# Substitutions in a minibinder against a Streptosporangiaceae cupin domain-containing protein

The target was a cupin domain-containing protein from Streptosporangiaceae, possibly a single domain of it.

Target sequence: MVVREAETEILTVAQVTGRLYADSSQVGGALSAQRITLGQGASGASPHHHTRASELFYVLQGAAEILTGDRVLTAEQGDLVVVPPRAVHAFAAAPGTEADLLVVVTPGIERFEYFRQLQRVAKGEAALESILDTQDLYDNHFDENQVWQQHLLRRARPFPVSVSSRGAGEGPGRMSRA

Starting binder sequence: MKLTKKELEIVSTPKFKRDYLVLDDFALSFYLGGRGDGDEQDMKAWESMEEFLDRMKRQLEEAERQNQ

Predicted starting complex, target first:
Amino acid sequence: MVVREAETEILTVAQVTGRLYADSSQVGGALSAQRITLGQGASGASPHHHTRASELFYVLQGAAEILTGDRVLTAEQGDLVVVPPRAVHAFAAAPGTEADLLVVVTPGIERFEYFRQLQRVAKGEAALESILDTQDLYDNHFDENQVWQQHLLRRARPFPVSVSSRGAGEGPGRMSRA
Amino acid sequence: MKLTKKELEIVSTPKFKRDYLVLDDFALSFYLGGRGDGDEQDMKAWESMEEFLDRMKRQLEEAERQNQ
């Protein structure tokens, strides 16, 4: 089986681009594969785990920060990171760089529709809370991880989106909501 | 605004608080990922997420007050 890059389905959520290469059913359950391209410093996946599958990240270009279990590591071009089943993981492009990642889950998870749903949520075409309804279906179980959230906030200097005090700026000011 | 008895029961569950924290963390990823490149539709979607999460936060705060 050959999947040509030009024939892949492309999903875009802000600075995150996903190219869908193989869903589990196309390869007899052996794996699922996508390429994820992150703009400079952009977040990828929030903390989550899979119960049966390992997830591997191969850095094609740039650098990524990856939460794996209880630590954050930096992976650079040519590095391979493997996250075992039940280990909490998350990832983002490292500060000041883009990241281009081959992502493989093995055994495969039938999840192209999950990525399509993420795009609908990001575009306001589906409700944010809908991501909670399909965690068992896609074996994608979200985890609270304050260490990762604080890590992202610490490495990102607030850029001047108008400060969202409750009487002034209306930009995406989640960090000033308190 | 005061929560009804049914609302108070739902909002007071550990599940409701966990769902809020997961959704809040997930929405942060869109905010950080959309910085500098969001179009008008993306910004409207993020504002809608913010409004929804603010409502959940206020419900959690009100339930805490009503349960005292």
């Amino acid at each position: 089986m050959v999947v040509r890059e030009a024939e892949t389905e492309i999903l875009t959520v802000a600075q995150v681009t996903g190219r869908l290469y193989a869903d589990s059913s196309q390869v007899g359950g052996a794996l699922s594969a996508q390429r994820i391209t992150l703009g400079q410093g952009a977040s990828g996946a929030s903390p989550h785990h899979h119960t049966r599958a390992s997830e591997l990240f191969y850095v094609l270009q740039g650098a990524a920060e990856i939460l794996t279990g209880d630590r954050v590591l930096t992976a650079e071009q040519g590095d391979l990171v493997v996250v075992p089943p039940r280990a909490v993981h998350a990832f983002a492009a490292a500060p000041g760089t883009e990241a281009d990642l081959l992502v493989v889950v093995t055994p495969g998870i039938e999840r192209f529709e999950y990525f399509r749903q993420l795009q609908r949520v990001a575009k306001g075409e589906a409700a944010l809370e809908s991501i909670l309804d399909t965690q068992d279906l896609y074996d994608n179980h979200f985890d609270e991880n304050q260490v990762w959230q604080q890590h992202l906030l610490r490495r990102a200097r607030p850029f001047p989106v108008s400060v969202s005090s409750r009487g002034a700026g209306e930009g995406p000011g989640r960090m000033s909501r308190a | 605004m005061k929560l009804t008895k049914k609302e108070l029961e739902i909002v007071s569950t550990p599940k409701f608080k966990r769902d809020y924290l997961v959704l809040d963390d997930f929405a942060l990823s869109f905010y950080l990922g959309g910085r500098g490149d969001g179009d008008e539709q993306d910004m409207k979607a993020w504002e809608s997420m913010e409004e929804f999460l603010d409502r959940m936060k206020r419900q959690l705060e009100e339930a805490e007050r009503q349960n005292q």

Every structure and binding outcome here came from computation, with no experimental measurement behind it.

## 1. D42A

Binder D42, in helix 3, only grazed target A122. With alanine in its place, predicted affinity rose, and the variant became the current lead.

A42 made the same light contact. Elsewhere, binder E50 gained a salt bridge with target R174, while binder R18 lost its hydrogen bond to the backbone of target F142. Alanine suits a helix better than aspartate does, so the benefit may have come indirectly from a steadier helix 3.

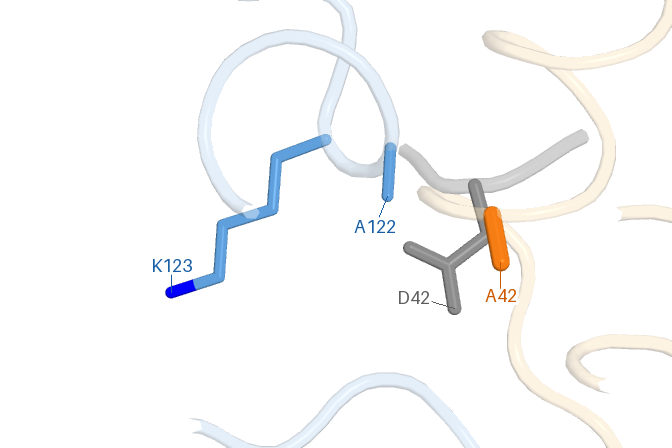
D42A near target A122 and K123, with the old side chain in gray, the new one in orange and target residues in blue. The close-ups each come from a single predicted structure, whose polar contacts are dashed; a bond that most other predictions lack is treated as absent in the text.

## 2. L23K

Lysine replaced binder L23, a helix 2 residue nestled against target L128, E129, I131 and L132. The variant came out far behind the current lead in the prediction.

No reliable bound arrangement emerged. Although lysine might have paired with target E129, the rest of that patch is hydrophobic, and burying a charge there was probably costly.

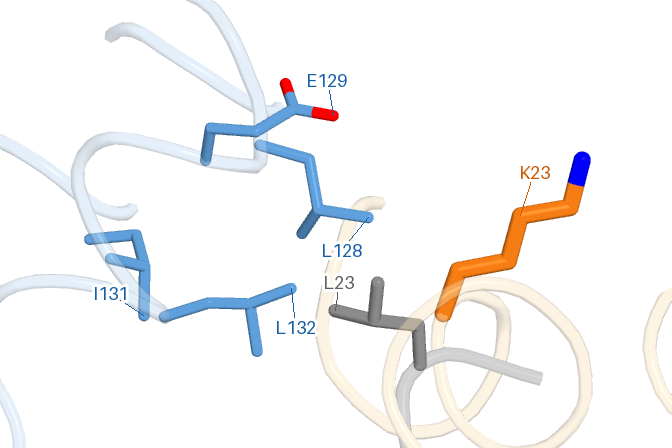
L23K with target L128, E129, I131 and L132.

## 3. D25I and K57F

Binder D25 in helix 2, which brushed target S46, P47 and Q149, became isoleucine, and binder K57 in helix 3, just within reach of target R166, became phenylalanine. Predicted affinity fell sharply, and the pair was dropped.

The binder could not be placed with confidence. Both substitutions traded a charge for a hydrophobic group, but their effects could not be separated, and the faint original contacts did not explain the loss.

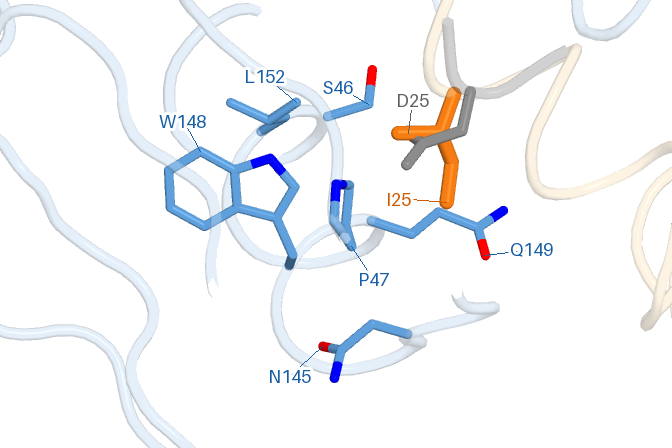
D25I among target S46, P47, N145, W148, Q149 and L152.

## 4. D54Y

In helix 3, binder D54 formed a salt bridge with target R166. The tyrosine variant was far inferior by the score and was set aside.

Its binding geometry was uncertain. Tyrosine both removed the charge and added a large ring, so poorly accommodated bulk was at least as plausible a cause as the missing salt bridge.

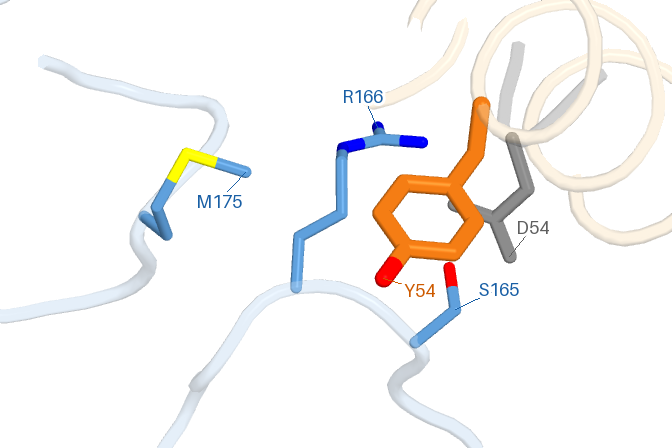
D54Y laid onto the earlier design's pose, near target S165, R166 and M175.

## 5. Y20Q

Glutamine replaced binder Y20, a helix 2 residue with no persistent target contact. This variant was predicted to bind much more weakly than the current lead.

There was no trustworthy complex to inspect, and no lost contact to blame. The aromatic ring may have supported the binder's own fold.

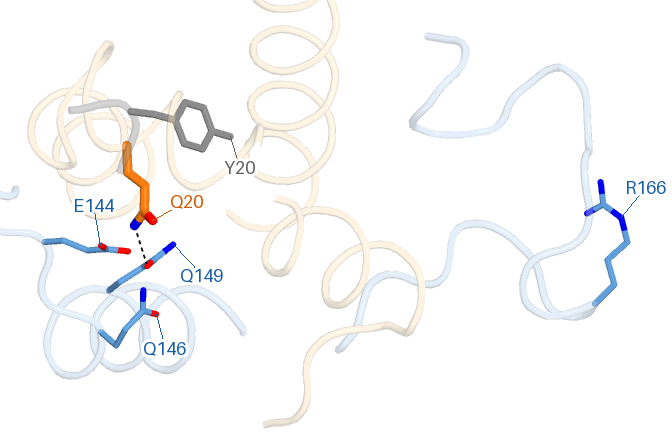
Y20Q with target E144, Q146, Q149 and R166.

## 6. D24K

This substitution reversed the charge of binder D24 in helix 2, which lightly touched target Q149 and R177. Predicted affinity fell steeply, so aspartate stayed.

The new contacts could not be established. With a target arginine nearby, lysine may have introduced repulsion where an acidic side chain had been welcome.

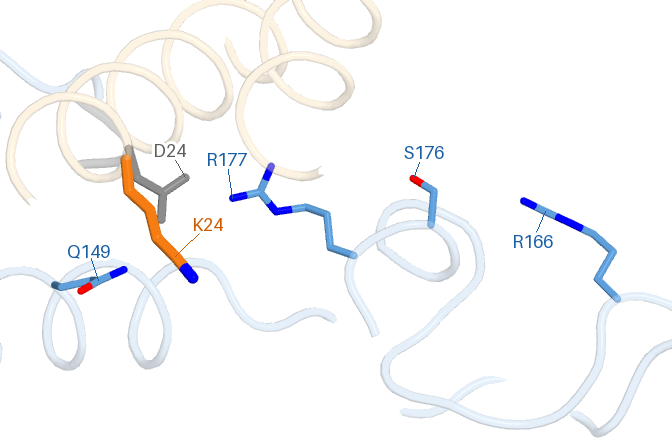
D24K near target Q149, R166, S176 and R177.

## 7. D19V and D54T

Valine replaced binder D19, which rested on target L132 from helix 2, and threonine replaced binder D54, the helix 3 partner of target R166. In the prediction, the pair finished far behind the current lead.

The bound position was unresolved. Both new residues branch at the beta carbon, which tends to destabilize helices, and both removed a negative charge. Either substitution could have been responsible.

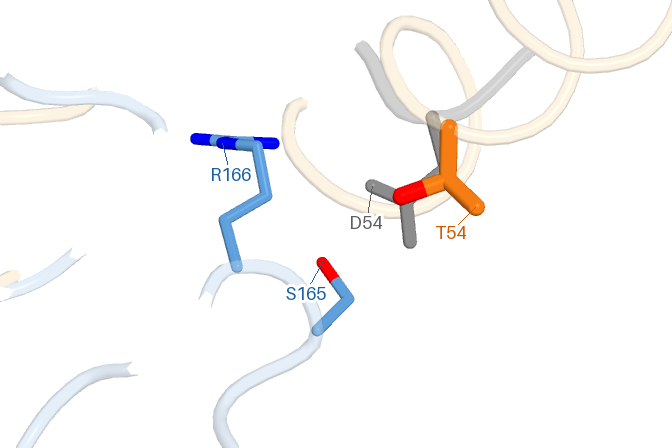
D54T laid onto the earlier design's pose, beside target S165 and R166.

## 8. E47I

Binder E47 in helix 3 lay against target V163 and was changed to isoleucine. The result was much inferior by the score and was not kept.

No dependable placement was found. A hydrophobic neighbour did not guarantee a match for isoleucine, perhaps because this position was largely exposed to water and better served by a polar side chain.

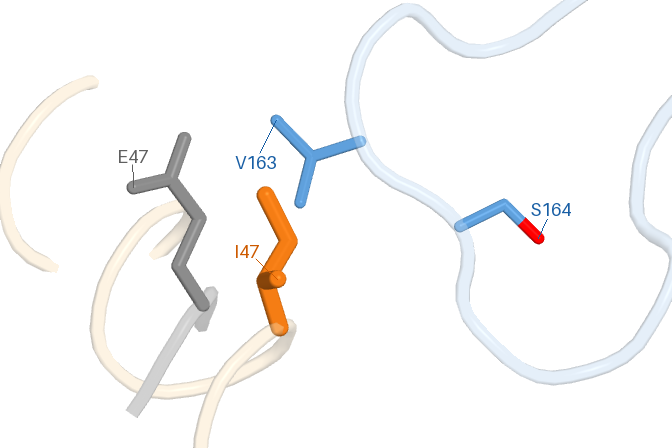
E47I laid onto the earlier design's pose, next to target V163 and S164.

## 9. A45Y

The small methyl group of binder A45, in helix 3, sat against target K123. Enlarging it to tyrosine caused a large fall in predicted affinity, and alanine was retained.

The complex was too uncertain to yield contacts. Helix 3 probably passed too close to the target here to leave room for a ring.

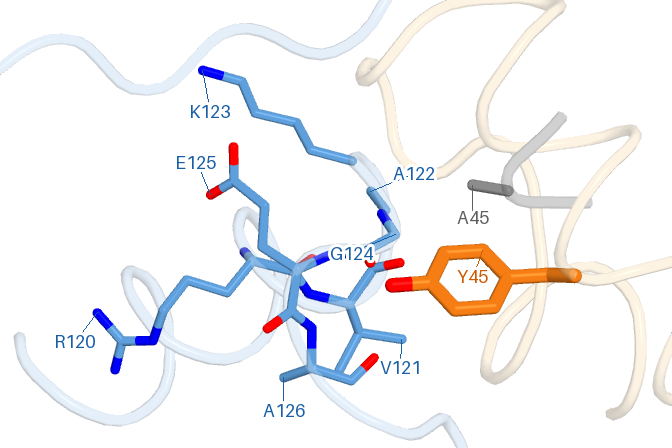
A45Y laid onto the earlier design's pose, along target R120 through A126.

## 10. Y31M and D54S

Methionine replaced binder Y31 in helix 2, which skimmed target V161, and serine replaced binder D54 in helix 3, which paired with target R166. The variant came out about level in the prediction, leaving the current lead in place.

M31 grazed target R174, and S54 had no lasting target contact. Unless methionine compensated, the salt bridge was dispensable. That suggested the earlier losses involving position 54 had other causes, such as side-chain shape or the accompanying D19V.

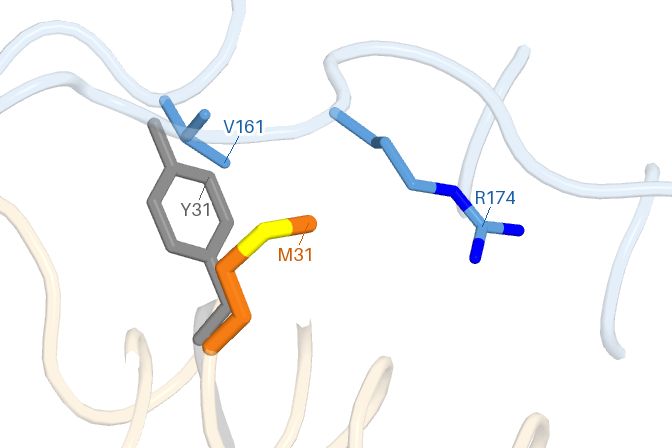
Y31M with target V161 and R174.

## 11. L23F

Phenylalanine took the place of binder L23 in helix 2, against target L128, E129, I131 and L132. The binder was predicted to bind far more weakly, so leucine remained.

No convincing bound structure resulted. Since both lysine and phenylalanine fared badly, the patch seemed to require leucine's size and shape as well as its hydrophobicity.

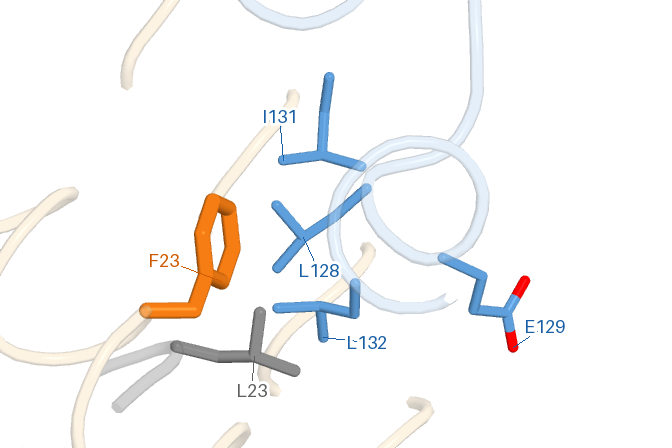
L23F with target L128, E129, I131 and L132.

## 12. D37S

Binder D37, in the loop between helices 2 and 3, leaned on target Q15. Changing it to serine made predicted affinity rise sharply, and this variant, still carrying D42A, became the current lead.

S37 lay against both A14 and Q15 of the target. Binder R18 regained its hydrogen bond to the backbone of target F142 and formed a salt bridge with target D143, while binder L32 met target A156. A small, neutral side chain is cheaper to remove from water than a carboxylate, which may have let the loop settle closer and improved the wider fit.

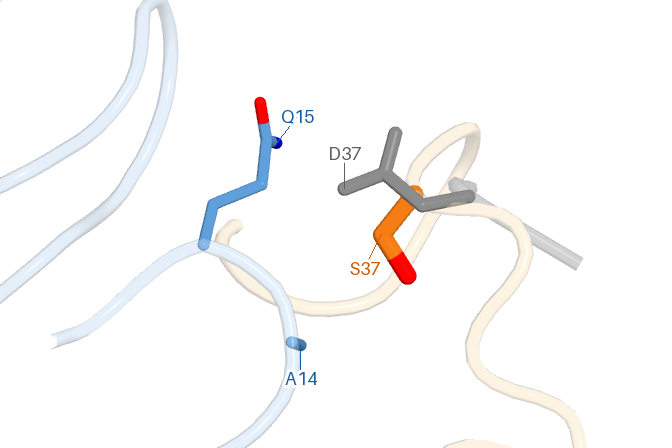
D37S beside target A14 and Q15.

## 13. G33S and G34V

At the end of helix 2, binder G33 made glancing contact with target A14, Q15, A42 and S43, and binder G34 with target A14. They became serine and valine, respectively. The variant was superior by the score, and both substitutions joined the current lead.

S33 formed a backbone-to-backbone hydrogen bond with target Q15, and V34 packed against target A14. Binder V22 also reached target E144, and binder D25 hydrogen-bonded to the backbone of target N145. Replacing flexible glycines probably firmed up the helix end while adding contact surface, though neither substitution could be credited alone.

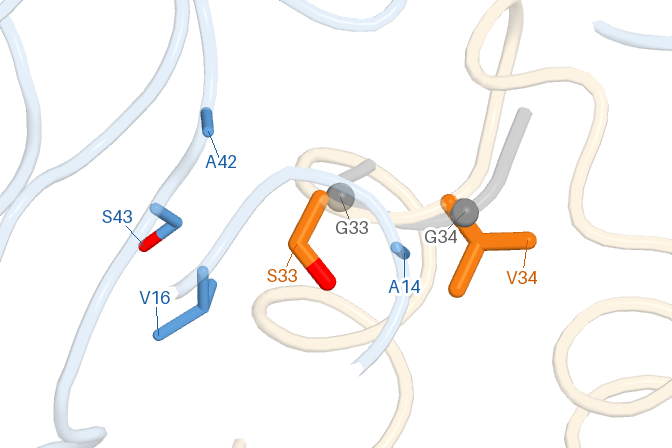
G33S and G34V with target A14, V16, A42 and S43.

## 14. D25M

Binder D25 in helix 2, now hydrogen-bonded to target Q149 and the backbone of target N145, was changed to methionine. Predicted affinity held about steady, and the substitution was not adopted.

M25 fitted against target P47, W148 and Q149, and binder S33 gained a hydrogen bond to the backbone of target S43. Meanwhile, target R174 lost its salt bridge with binder D24 and its packing with binder L53. The gains and losses apparently cancelled, suggesting that losing this aspartate was not in itself the trouble in variant 3.

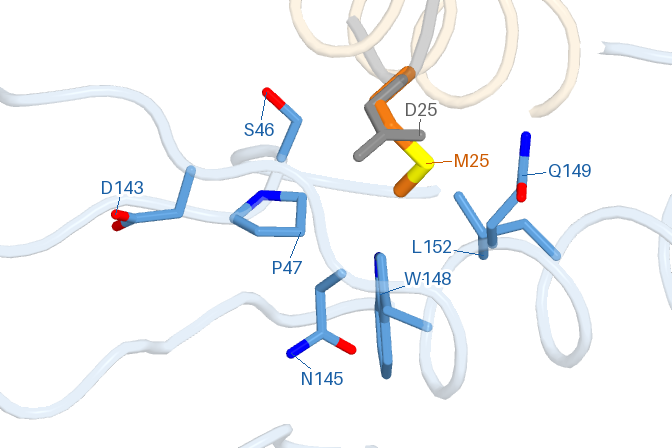
D25M surrounded by target residues including P47, N145, W148 and Q149.

## 15. K57Q

Glutamine replaced binder K57 in helix 3, which had no stable target contact in the current lead. The two designs were comparable by the score, so lysine stayed.

Q57 only brushed target R174. The position seemed peripheral enough to accept either long, polar side chain.

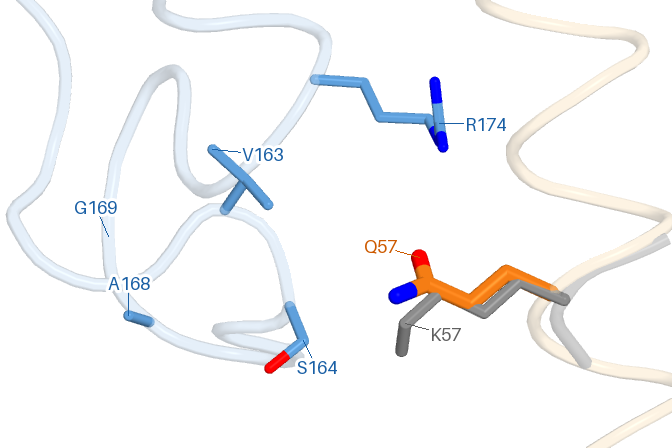
K57Q near target V163, S164, A168, G169 and R174.

## 16. E47N

By this point, binder E47 in helix 3 had only slight contact with target V163. Its asparagine variant was predicted to bind about as tightly as the current lead and was not carried forward.

N47 kept that faint contact. Set beside E47I, this suggested that polarity mattered more than charge, although the two were tried in different backgrounds.

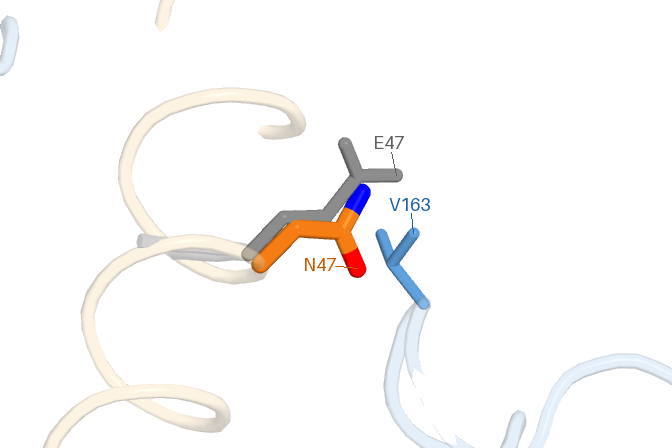
E47N beside target V163.

## 17. Q41K

Binder Q41 in helix 3 rested against target K123 and hydrogen-bonded to its backbone. Substituting lysine left predicted affinity essentially unchanged, and the current lead stood.

K41 preserved the packing but exchanged the hydrogen bond for a salt bridge with target E125. One polar interaction probably made up for the other.

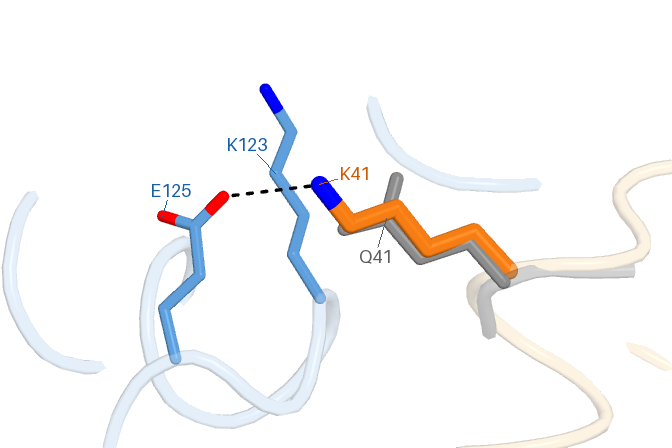
Q41K with target K123 and E125.

## 18. E47L and M49Y

Both substitutions lay in helix 3: leucine for binder E47, at the fringe of target V163, and tyrosine for binder M49, seated against target V121 and L128. The variant came out behind in the prediction and was discarded.

L47 had no consistent target contact. Y49 kept methionine's packing partners and added a hydrogen bond to the backbone of target V121, while binder S29 gained one to target S43. These contacts did not explain the decline. An exposed leucine or a crowded tyrosine could have contributed, but neither was tested alone.

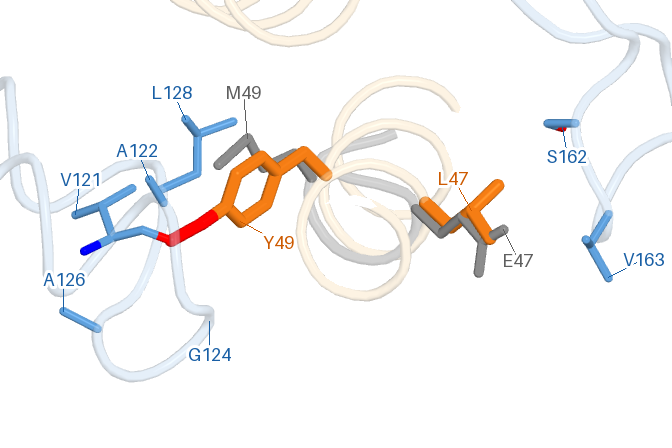
M49Y and E47L with target residues including V121, A122, L128 and V163.

## The best design and what the target wants

Variant 13, carrying G33S, G34V, D37S and D42A, was the best overall. It was predicted to bind far more tightly than the starting design, and its interface was modelled with confidence.

Final binder sequence: MKLTKKELEIVSTPKFKRDYLVLDDFALSFYLSVRGSGDEQAMKAWESMEEFLDRMKRQLEEAERQNQ

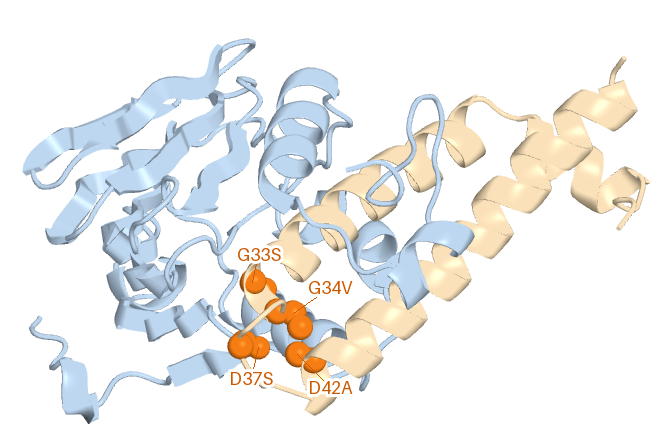
The whole final complex, with the target in pale blue, the binder in pale orange and the side chains that differ from the start as orange spheres.

The predictions favored a largely hydrophobic face on helix 2. Binder L23 and F26 covered the target patch around L128 and I131, supported by binder M49 and L53 from helix 3. Binder F30 met target V13 and A122, and binder L28 and L32 lay against the target helix bearing L152. Of these positions, only 23 was varied alone, and leucine was strongly preferred.

Near target A14 and Q15, the predictions favored a small, neutral serine at binder position 37, along with serine and valine together at 33 and 34. Elsewhere on the binder, they favored alanine at 42 and 45, tyrosine at 20, a polar residue at 47, and aspartate at 24, which finally engaged target Q149 and R174. Binder positions 25, 41 and 57 accepted methionine, lysine and glutamine, respectively, without predicted gain.

On the binder, the predictions argued against lysine at 23 or 24, aromatic rings at 23, 45 or 54, isoleucine at 47 and glutamine at 20. They also showed that extra contacts did not always raise predicted affinity, and that a residue with little target contact was not always safe to change.